The target is a SET domain-containing protein from metagenomes: MSILVPQNIDDIICNSVYTKETENGHAVFANHDIKKGDLIERGLARIVPLDGHDCQYCFTWSEDRTKWALCSGYATFYNTSKNANTVMNRDFEKYTFEIYAKTDISKHTELTHTYRSLGWRKCFSELDKTL

The starting antibody Fv, with its heavy (H:) and light (L:) chains each numbered sequentially: VH: EVQLVESGGGLVQPGGSLRLSCAASGFTISNIFMHWVRQAPGKGLEWVAYINSRIDLDSYADSVKGRFTISADTSKNTAYLQMNSLRAEDTAVYYCARGSSITSYYFAYWGQGTLVTVSS VL: DIQMTQSPSSLSASVGDRVTITCRASQSIKRYLAWYQQKPGKAPKLLIYSASNLQSGVPSRFSGSRSGTDFTLTISSLQPEDFATYYCQQYYVTRRGFTFGQGTKVEIK

Co-folded model of the target and the binder:
């Protein structure tokens, strides 16, 4: 059985963030002060049969980047940045992910991350040039 | 079999420096959080630092921030703790530790510890 | 910061006794609590993770429970090898860092 089902509500942690609609769509913000190395989110991932080259909401879910997943919580709402203040840690075998602070982050600061596939996934090709 | 072997402890004067090593076997340190945890003589456990090379992230306890540096050499499968500006209160047994999985933070595996004594 | 308050700091007990050690978190840490046993001169040994899950190879006389921010380690029938110091550890990393309780020494009566 390859479908992962949450076993406990504590398997998903997403209470350190909030979303706000901006001129450029939704963005994710810190709900309190966060220190470098703190966990911001924990969640679950589901493998999808989609080609992630055409889906900006997908995350790579294998070391060879041949599998794709959708992640729970707020993960798809983070805007991308080459100088991102967060990083995702993925457990490809347990279908879990975590998002950590790369720097100290003040309350109400926007949270951003770097998509690992930004430079070679065609749905991001124009964005990669501007970053 | 997962094994962690610390080395590099010893006697050092206040203000001095020391580098601890944690040689790992049975797993690849680049894929997991590696931790240092210390215990002063007759005292409790204190978390010191972690590193995860896969996501290029490290973190430190406030008591050591700015003085200690955690690093990893993935080609040697070894984590290090560089300790500078040592103080008497840094005297402790230093353990390296890891969780049971890539995203686990309870410490299922520990080394034997290496003693650091900071004394005139 | 999350603070872990462990009680009692020490206790004396006899072989066969039921022993209870408590740990209180200063705020919610959900189920992210571990228990460790440490004997003199040895590294800590993991007993319980996720508040109540027994680590592989740990005797079934050890159990953990949670009520809100209060966590309990129970040894149902103390054995000679159980005289040691016990530590709790929170690992709810959506807050600040990792914190150990100060320890509980279980001594022979």
């Amino acid at each position: 059985m390859s479908i992962l089902v949450p076993q406990n509500i504590d398997d998903i942690i997403c209470n350190s963030v909030y979303t706000k609609e901006t001129e450029n769509g939704h963005a994710v913000f810190a709900n309190h002060d966060i220190k470098k190395g703190d966990l911001i989110e924990r969640g679950l991932a589901r493998i999808v049969p989609l080609d992630g080259h055409d889906c900006q909401y997908c995350f790579t879910w294998s070391e060879d980047r041949t599998k794709w997943a959708l992640c729970s919580g707020y993960a798809t709402f983070y805007n991308t940045s080459k100088n991102a203040n967060t990083v995702m840690n993925r457990d490809f075998e347990k279908y879990t992910f975590e998002i950590y602070a790369k720097t100290d982050i003040s309350k109400h600061t926007e949270l951003t991350h770097t998509y690992r596939s930004l430079g070679w996934r065609k749905c991001f090709s124009e964005l990669d040039k501007t970053l | 079999e997962v094994q962690l072997v610390e080395s590099g402890g010893g006697l050092v004067q206040p203000g001095g420096s020391l580098r601890l090593s944690c040689a790992a076997s049975g797993f690849t340190i680049s894929n997991i959080f590696m931790h240092w945890v210390r215990q002063a003589p007759g005292k409790g456990l204190e978390w010191v630092a972690y590193i995860n090379s896969r996501i290029d992230l490290d973190s430190y306890a406030d008591s050591v921030k700015g003085r200690f540096t955690i690093s990893a050499d993935t080609s040697k499968n070894t984590a290090y703790l560089q300790m500078n500006s040592l103080r008497a209160e840094d005297t402790a047994v230093y353990y390296c530790a890891r969780g049971s999985s890539i995203t686990s933070y309870y410490f299922a595996y520990w080394g034997q510890g290496t003693l650091v004594t900071v004394s005139s | 910061d999350i603070q872990m308050t462990q009680s009692p700091s020490s206790l004396s007990a006899s072989v066969g006794d039921r022993v209870t050690i408590t740990c209180r978190a200063s705020q919610s840490i959900k189920r992210y609590l571990a228990w460790y046993q440490q004997k003199p001169g040895k590294a800590p040994k993991l007993l319980i993770y996720s508040a109540s899950n027994l680590q592989s190879g740990v005797p079934s006389r050890f159990s953990g429970s949670r009520s809100g921010t209060d966590f309990t380690l129970t040894i149902s029938s103390l054995q000679p090898e159980d005289f040691a110091t016990y530590y709790c550890q929170q690992y709810y990393v959506t807050r600040r860092g990792f914190t150990f309780g100060q320890g509980t020494k279980v001594e022979i009566k």

All structures and binding effects here are model predictions, and experiments might show something different.

What happens if L:R96, a CDR-L3 arginine resting against the target's K35, loses its side chain in the swap L:R96G? The variant is predicted to strengthen binding, and it becomes the reference, the best design so far, on which the next variant is built. The glycine only grazes target residues K35 and D38, while H:S101 gains a hydrogen bond to the target's K94 and L:Y32 gains one to its R42. Removing a positive charge from beside a lysine probably helps, and glycine may also let the loop settle more easily.

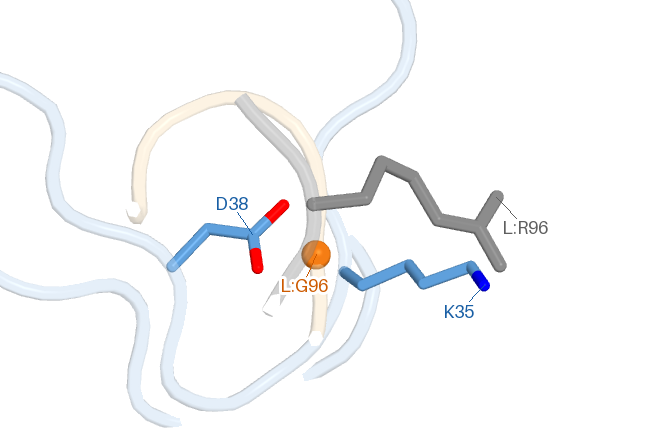
L:R96G beside target residues K35 and D38, with the old side chain in gray, the new one in orange and the target in blue. Each close-up shows one of several predicted models, with close polar atoms joined by dashes; some don't hold up in repeat predictions, and the text doesn't count them.

Since H:S101 in CDR-H3 now hydrogen-bonds to the target's K94, what does a negative charge do there, as in H:S101D? Predicted binding is essentially unchanged, so the serine stays. The aspartate forms a salt bridge with K94 but also lies near the target's D91, and the attraction and repulsion may cancel.

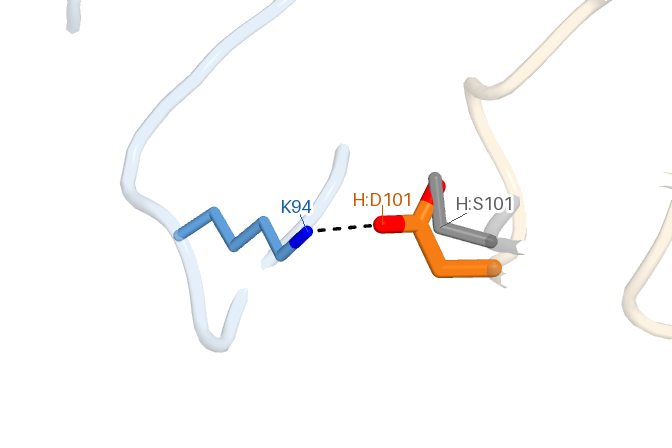
H:S101D with the target's K94.

In CDR-H2, H:R54 makes a salt bridge with the target's E63 while sitting close to its positively charged R116. How does H:R54A fare? This swap is predicted to destabilize the complex and is dropped. Alanine keeps no lasting hold on the target, and more distant salt bridges, H:D62 to K35 and L:R66 to D10, disappear too. The pairing with E63 seems to be worth more than any repulsion from R116 costs.

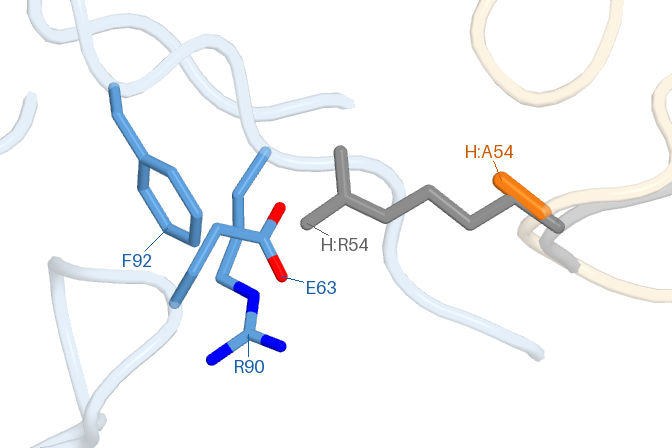
H:R54A with target residues E63, R90 and F92.

What about reversing a charge in CDR-L1 with L:R31E? The arginine lies against the target's N8 and D10, hydrogen-bonds to D10 through its backbone and forms a salt bridge with D11. The variant is predicted to weaken binding, and the reference stands. Glutamate makes no persistent contact, and L:K30 and L:R66 lose touch with D10 as well. An acidic side chain is probably a poor match for this acidic patch.

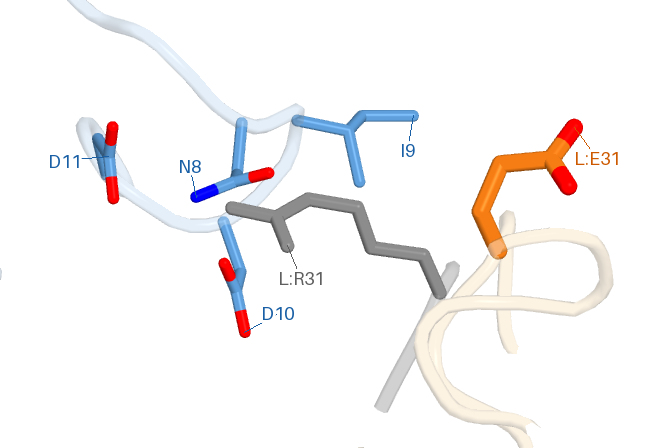
L:R31E with target residues N8, I9, D10 and D11.

H:Y105 in CDR-H3 both leans on the target's Y100 and hydrogen-bonds to it. What follows from putting a smaller ring there, with H:Y105H? The swap is predicted to stabilize the complex and joins the reference. Histidine keeps the hydrogen bond but gives up the packing, and H:S101 loses its bond to K94. These contacts do not explain the gain, though a compact polar ring may sit more comfortably near the target's R42 and E98.

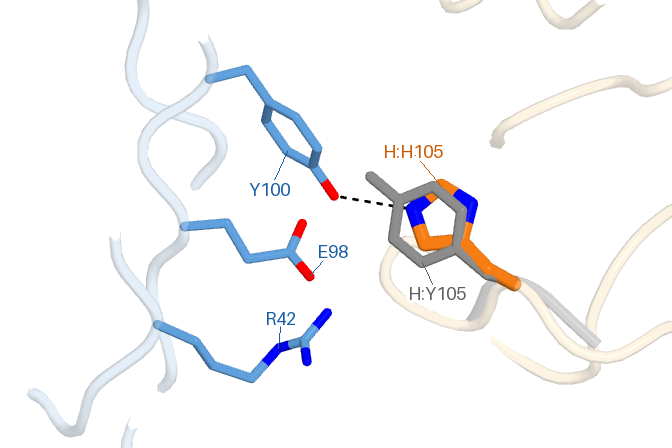
H:Y105H with target residues R42, E98 and Y100.

Does the pair H:N52T/L:K30Q make a difference? H:N52 in CDR-H2 only brushes the target's N89, and L:K30 in CDR-L1 now hydrogen-bonds to the backbone of its I12. Binding is predicted to stay about the same, and neither swap is kept. Threonine has no regular contact, while glutamine preserves the bond to I12, so that bond apparently needs no charge. New hydrogen bonds from H:R54 to N89 and from H:H105 to E98 bring no net benefit.

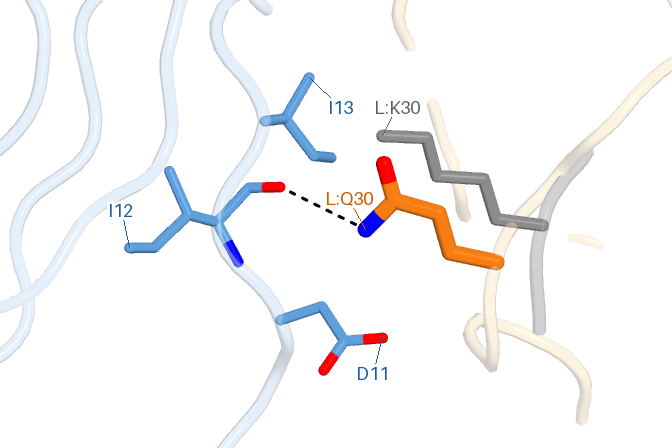
L:K30Q with target residues D11, I12 and I13.

In the present reference, L:R31 simply rests against the target's D10. What does a small, neutral residue do in its place, in L:R31S? The model predicts weaker binding, so the arginine remains. Serine hydrogen-bonds to D10 through both its backbone and its side chain, so the contacts alone do not account for the loss. Taken with the glutamate result, this suggests that the acidic patch favors a long, positive side chain even when no salt bridge is evident.

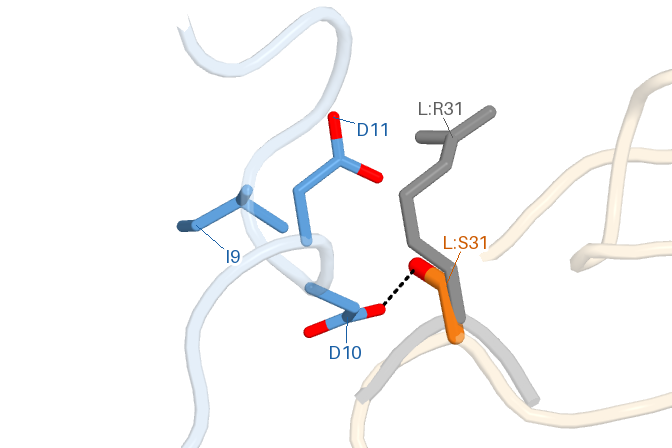
L:R31S with target residues I9, D10 and D11.

L:R95 in CDR-L3 lies against the target's histidine H32. Does it matter which basic residue sits here, as L:R95K asks? The predicted stability of the complex hardly moves, and the reference is unchanged. Lysine only skims target residues H32 and D38, so the arginine's closer fit probably contributes little.

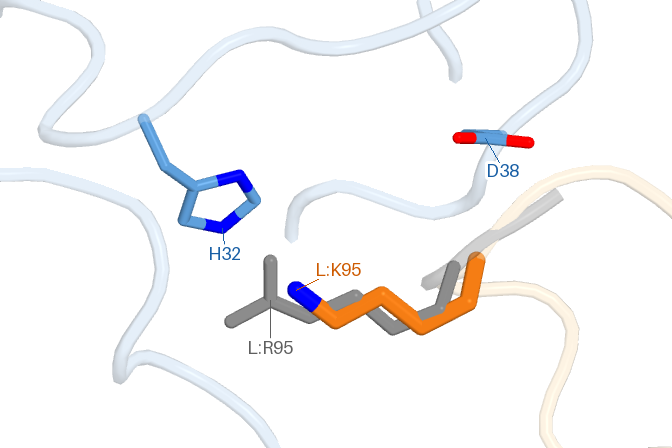
L:R95K with target residues H32 and D38.

How does the interface respond to larger side chains in H:F33W/L:G97V? H:F33 in CDR-H1 sits against the target's Y100, and L:G97 in CDR-L3 makes glancing contact with its D38. Together the swaps are predicted to destabilize the complex severely, and both are discarded. Tryptophan still meets Y100, but valine has no stable contact, H:Y50 stops packing against G37, and the target's K35 loses its salt bridges with H:D62 and L:D1. The larger ring may crowd the interface, or valine may distort a loop that needs glycine; this pair cannot tell us which.

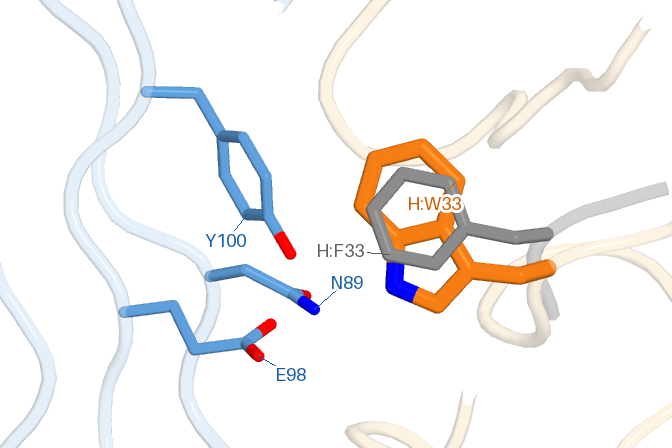
H:F33W with target residues N89, E98 and Y100.

And what of H:F33Y/H:I55W? Here the phenylalanine against the target's Y100 gains a hydroxyl, while the CDR-H2 isoleucine covering its V87 and N89 becomes a large aromatic. A large loss of binding strength is predicted, and neither swap goes forward. Both new residues keep the old packing and add hydrogen bonds to N89, but H:L57 shifts from the target's K36 and G37 toward V87. The added bulk may displace the loop at a cost the new bonds cannot repay, although neither swap can be blamed alone.

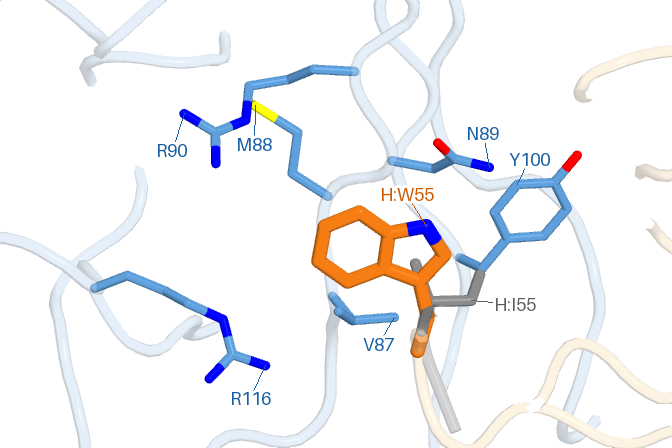
H:I55W with target residues V87, M88, N89, R90, Y100 and R116.

H:Y50 in CDR-H2 lies over the target's G37 and hydrogen-bonds to its backbone. What is the effect of removing the hydroxyl with H:Y50F? The complex is predicted to be about as stable as before, and tyrosine is retained. Phenylalanine still covers G37 but cannot make the hydrogen bond, and H:L57 slips off K36. The ring probably supplies most of what this position offers.

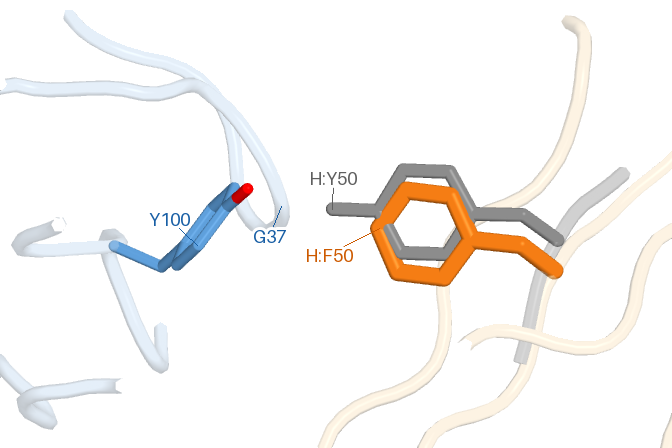
H:Y50F with target residues G37 and Y100.

What happens when one side chain is removed and another lengthened, in L:K30G/L:V93M? L:K30 hydrogen-bonds to the backbone of the target's I12, and L:V93 in CDR-L3 nestles against its D38 and L39. The pair is predicted to strengthen binding, and both swaps enter the reference. Glycine gives up the I12 bond and only brushes D10. Methionine reaches Y100 with its side chain and forms a backbone-to-backbone hydrogen bond with L39, while H:T103 gains contact with the target's D91 and T96, including a hydrogen bond to T96. A flexible, nonpolar reach to Y100 is a plausible source of the gain, but the credit belongs to the pair.

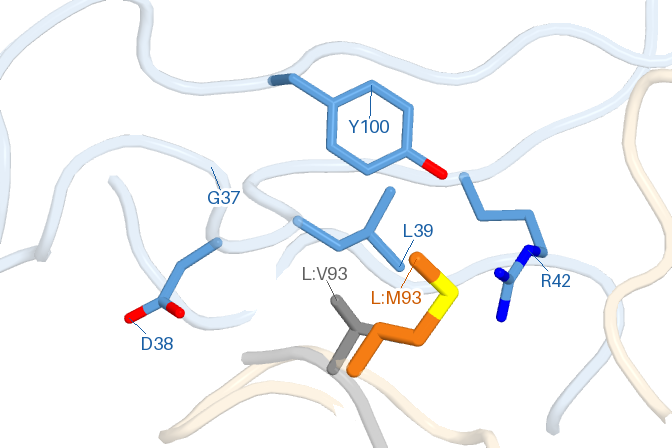
L:V93M with target residues G37, D38, L39, R42 and Y100.

H:I102 in CDR-H3 rests on the target's D91 and makes a backbone hydrogen bond to N89, while L:G96 now makes one to D38. How does H:I102Y/L:G96R, which restores the original arginine, compare? It is predicted to destabilize the complex and is set aside. Tyrosine keeps the isoleucine's contacts, but arginine loses the bond to D38 and only grazes that residue and K35. The H:D62 salt bridge with K35 also goes, as does the packing of H:T103 against D91 and T96. The earlier gain from L:R96G alone makes arginine the likelier cause, though tyrosine may contribute.

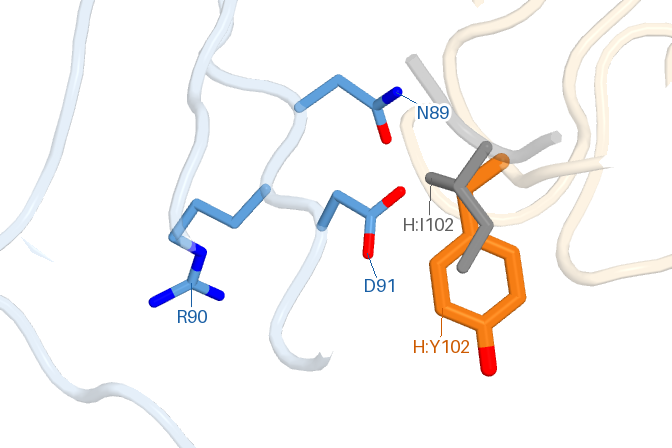
H:I102Y with target residues N89, R90 and D91.

What do branched, nonpolar residues do in H:S59V/L:Y32I? H:S59 in CDR-H2 lightly touches the target's K36 and G37, while L:Y32 in CDR-L1 lies across D10, I13 and R42 and hydrogen-bonds to the D10 backbone. This variant is predicted to weaken binding greatly, so the reference holds. Isoleucine retains only the packing against D10. Valine settles against G37, but H:Y50 loses its packing there and H:D62 its salt bridge with K35. Losing the tyrosine's broad reach is a likely cause, though valine may also disturb its neighbors.

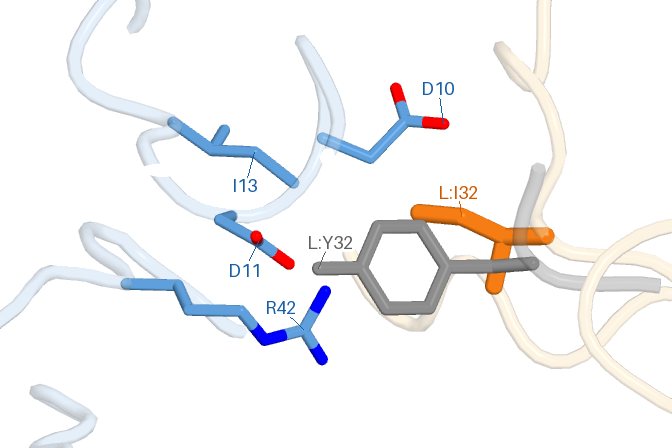
L:Y32I with target residues D10, D11, I13 and R42.

Does it matter if H:I102, lying against the target's D91 with its backbone bonded to N89, is shortened by H:I102V? No appreciable change in binding is predicted, and isoleucine stays. Valine keeps both interactions, and H:T103 adds a hydrogen bond to D91. As with tyrosine, the backbone bond survives, so the isoleucine's extra carbon appears dispensable.

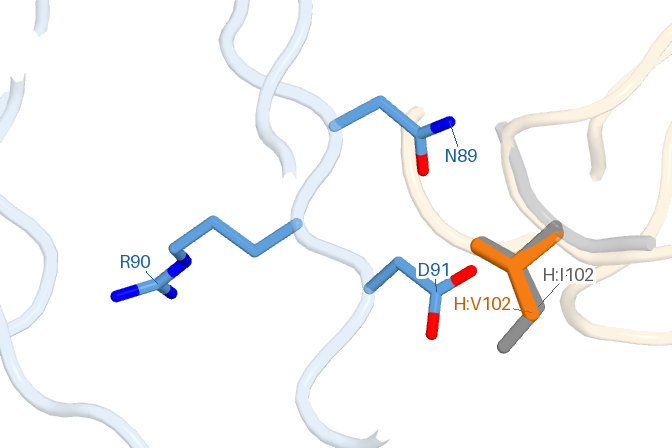
H:I102V with target residues N89, R90 and D91.

The best design overall carries H:Y105H/L:K30G/L:V93M/L:R96G. It is predicted to bind far more strongly than the starting antibody, with a confidently modelled interface.

Its sequences are: VH: EVQLVESGGGLVQPGGSLRLSCAASGFTISNIFMHWVRQAPGKGLEWVAYINSRIDLDSYADSVKGRFTISADTSKNTAYLQMNSLRAEDTAVYYCARGSSITSHYFAYWGQGTLVTVSS VL: DIQMTQSPSSLSASVGDRVTITCRASQSIGRYLAWYQQKPGKAPKLLIYSASNLQSGVPSRFSGSRSGTDFTLTISSLQPEDFATYYCQQYYMTRGGFTFGQGTKVEIK

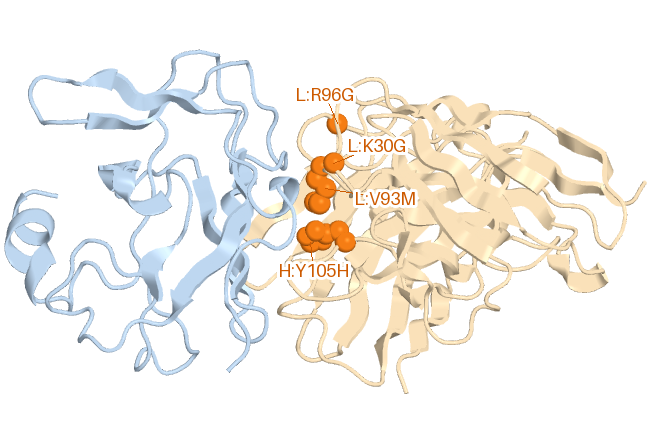
The whole final complex, with the target in pale blue, the binder in pale orange and the side chains that differ from the start as orange spheres.

What, then, does this target want from a binder? The predictions favor positive charge at L:31, facing the target's D10 and D11, and at H:54, facing its E63. They favor keeping tyrosine at L:32, where it spans D10, I13 and R42. Around the target's Y100, the preferred arrangement is phenylalanine at H:33, the compact polar histidine at H:105 and methionine at L:93, the last tested only together with glycine at L:30. Near the target's K35 and D38, glycine suits L:96, while the acidic H:D62 and L:D1 pair with the lysine.

Other positions appear more tolerant. Either tyrosine or phenylalanine at H:50 covers the target's G37, isoleucine or valine serves at H:102, and arginine or lysine at L:95. The predictions argue against removing the positive charge at L:31 or H:54 and against arginine at L:96. They also advise caution with added bulk at H:33, H:55, H:59 and L:97, although that evidence comes only from paired swaps. An extra hydrogen bond or salt bridge is not enough to make a design better here, probably because the charges and loops around it must fit as well.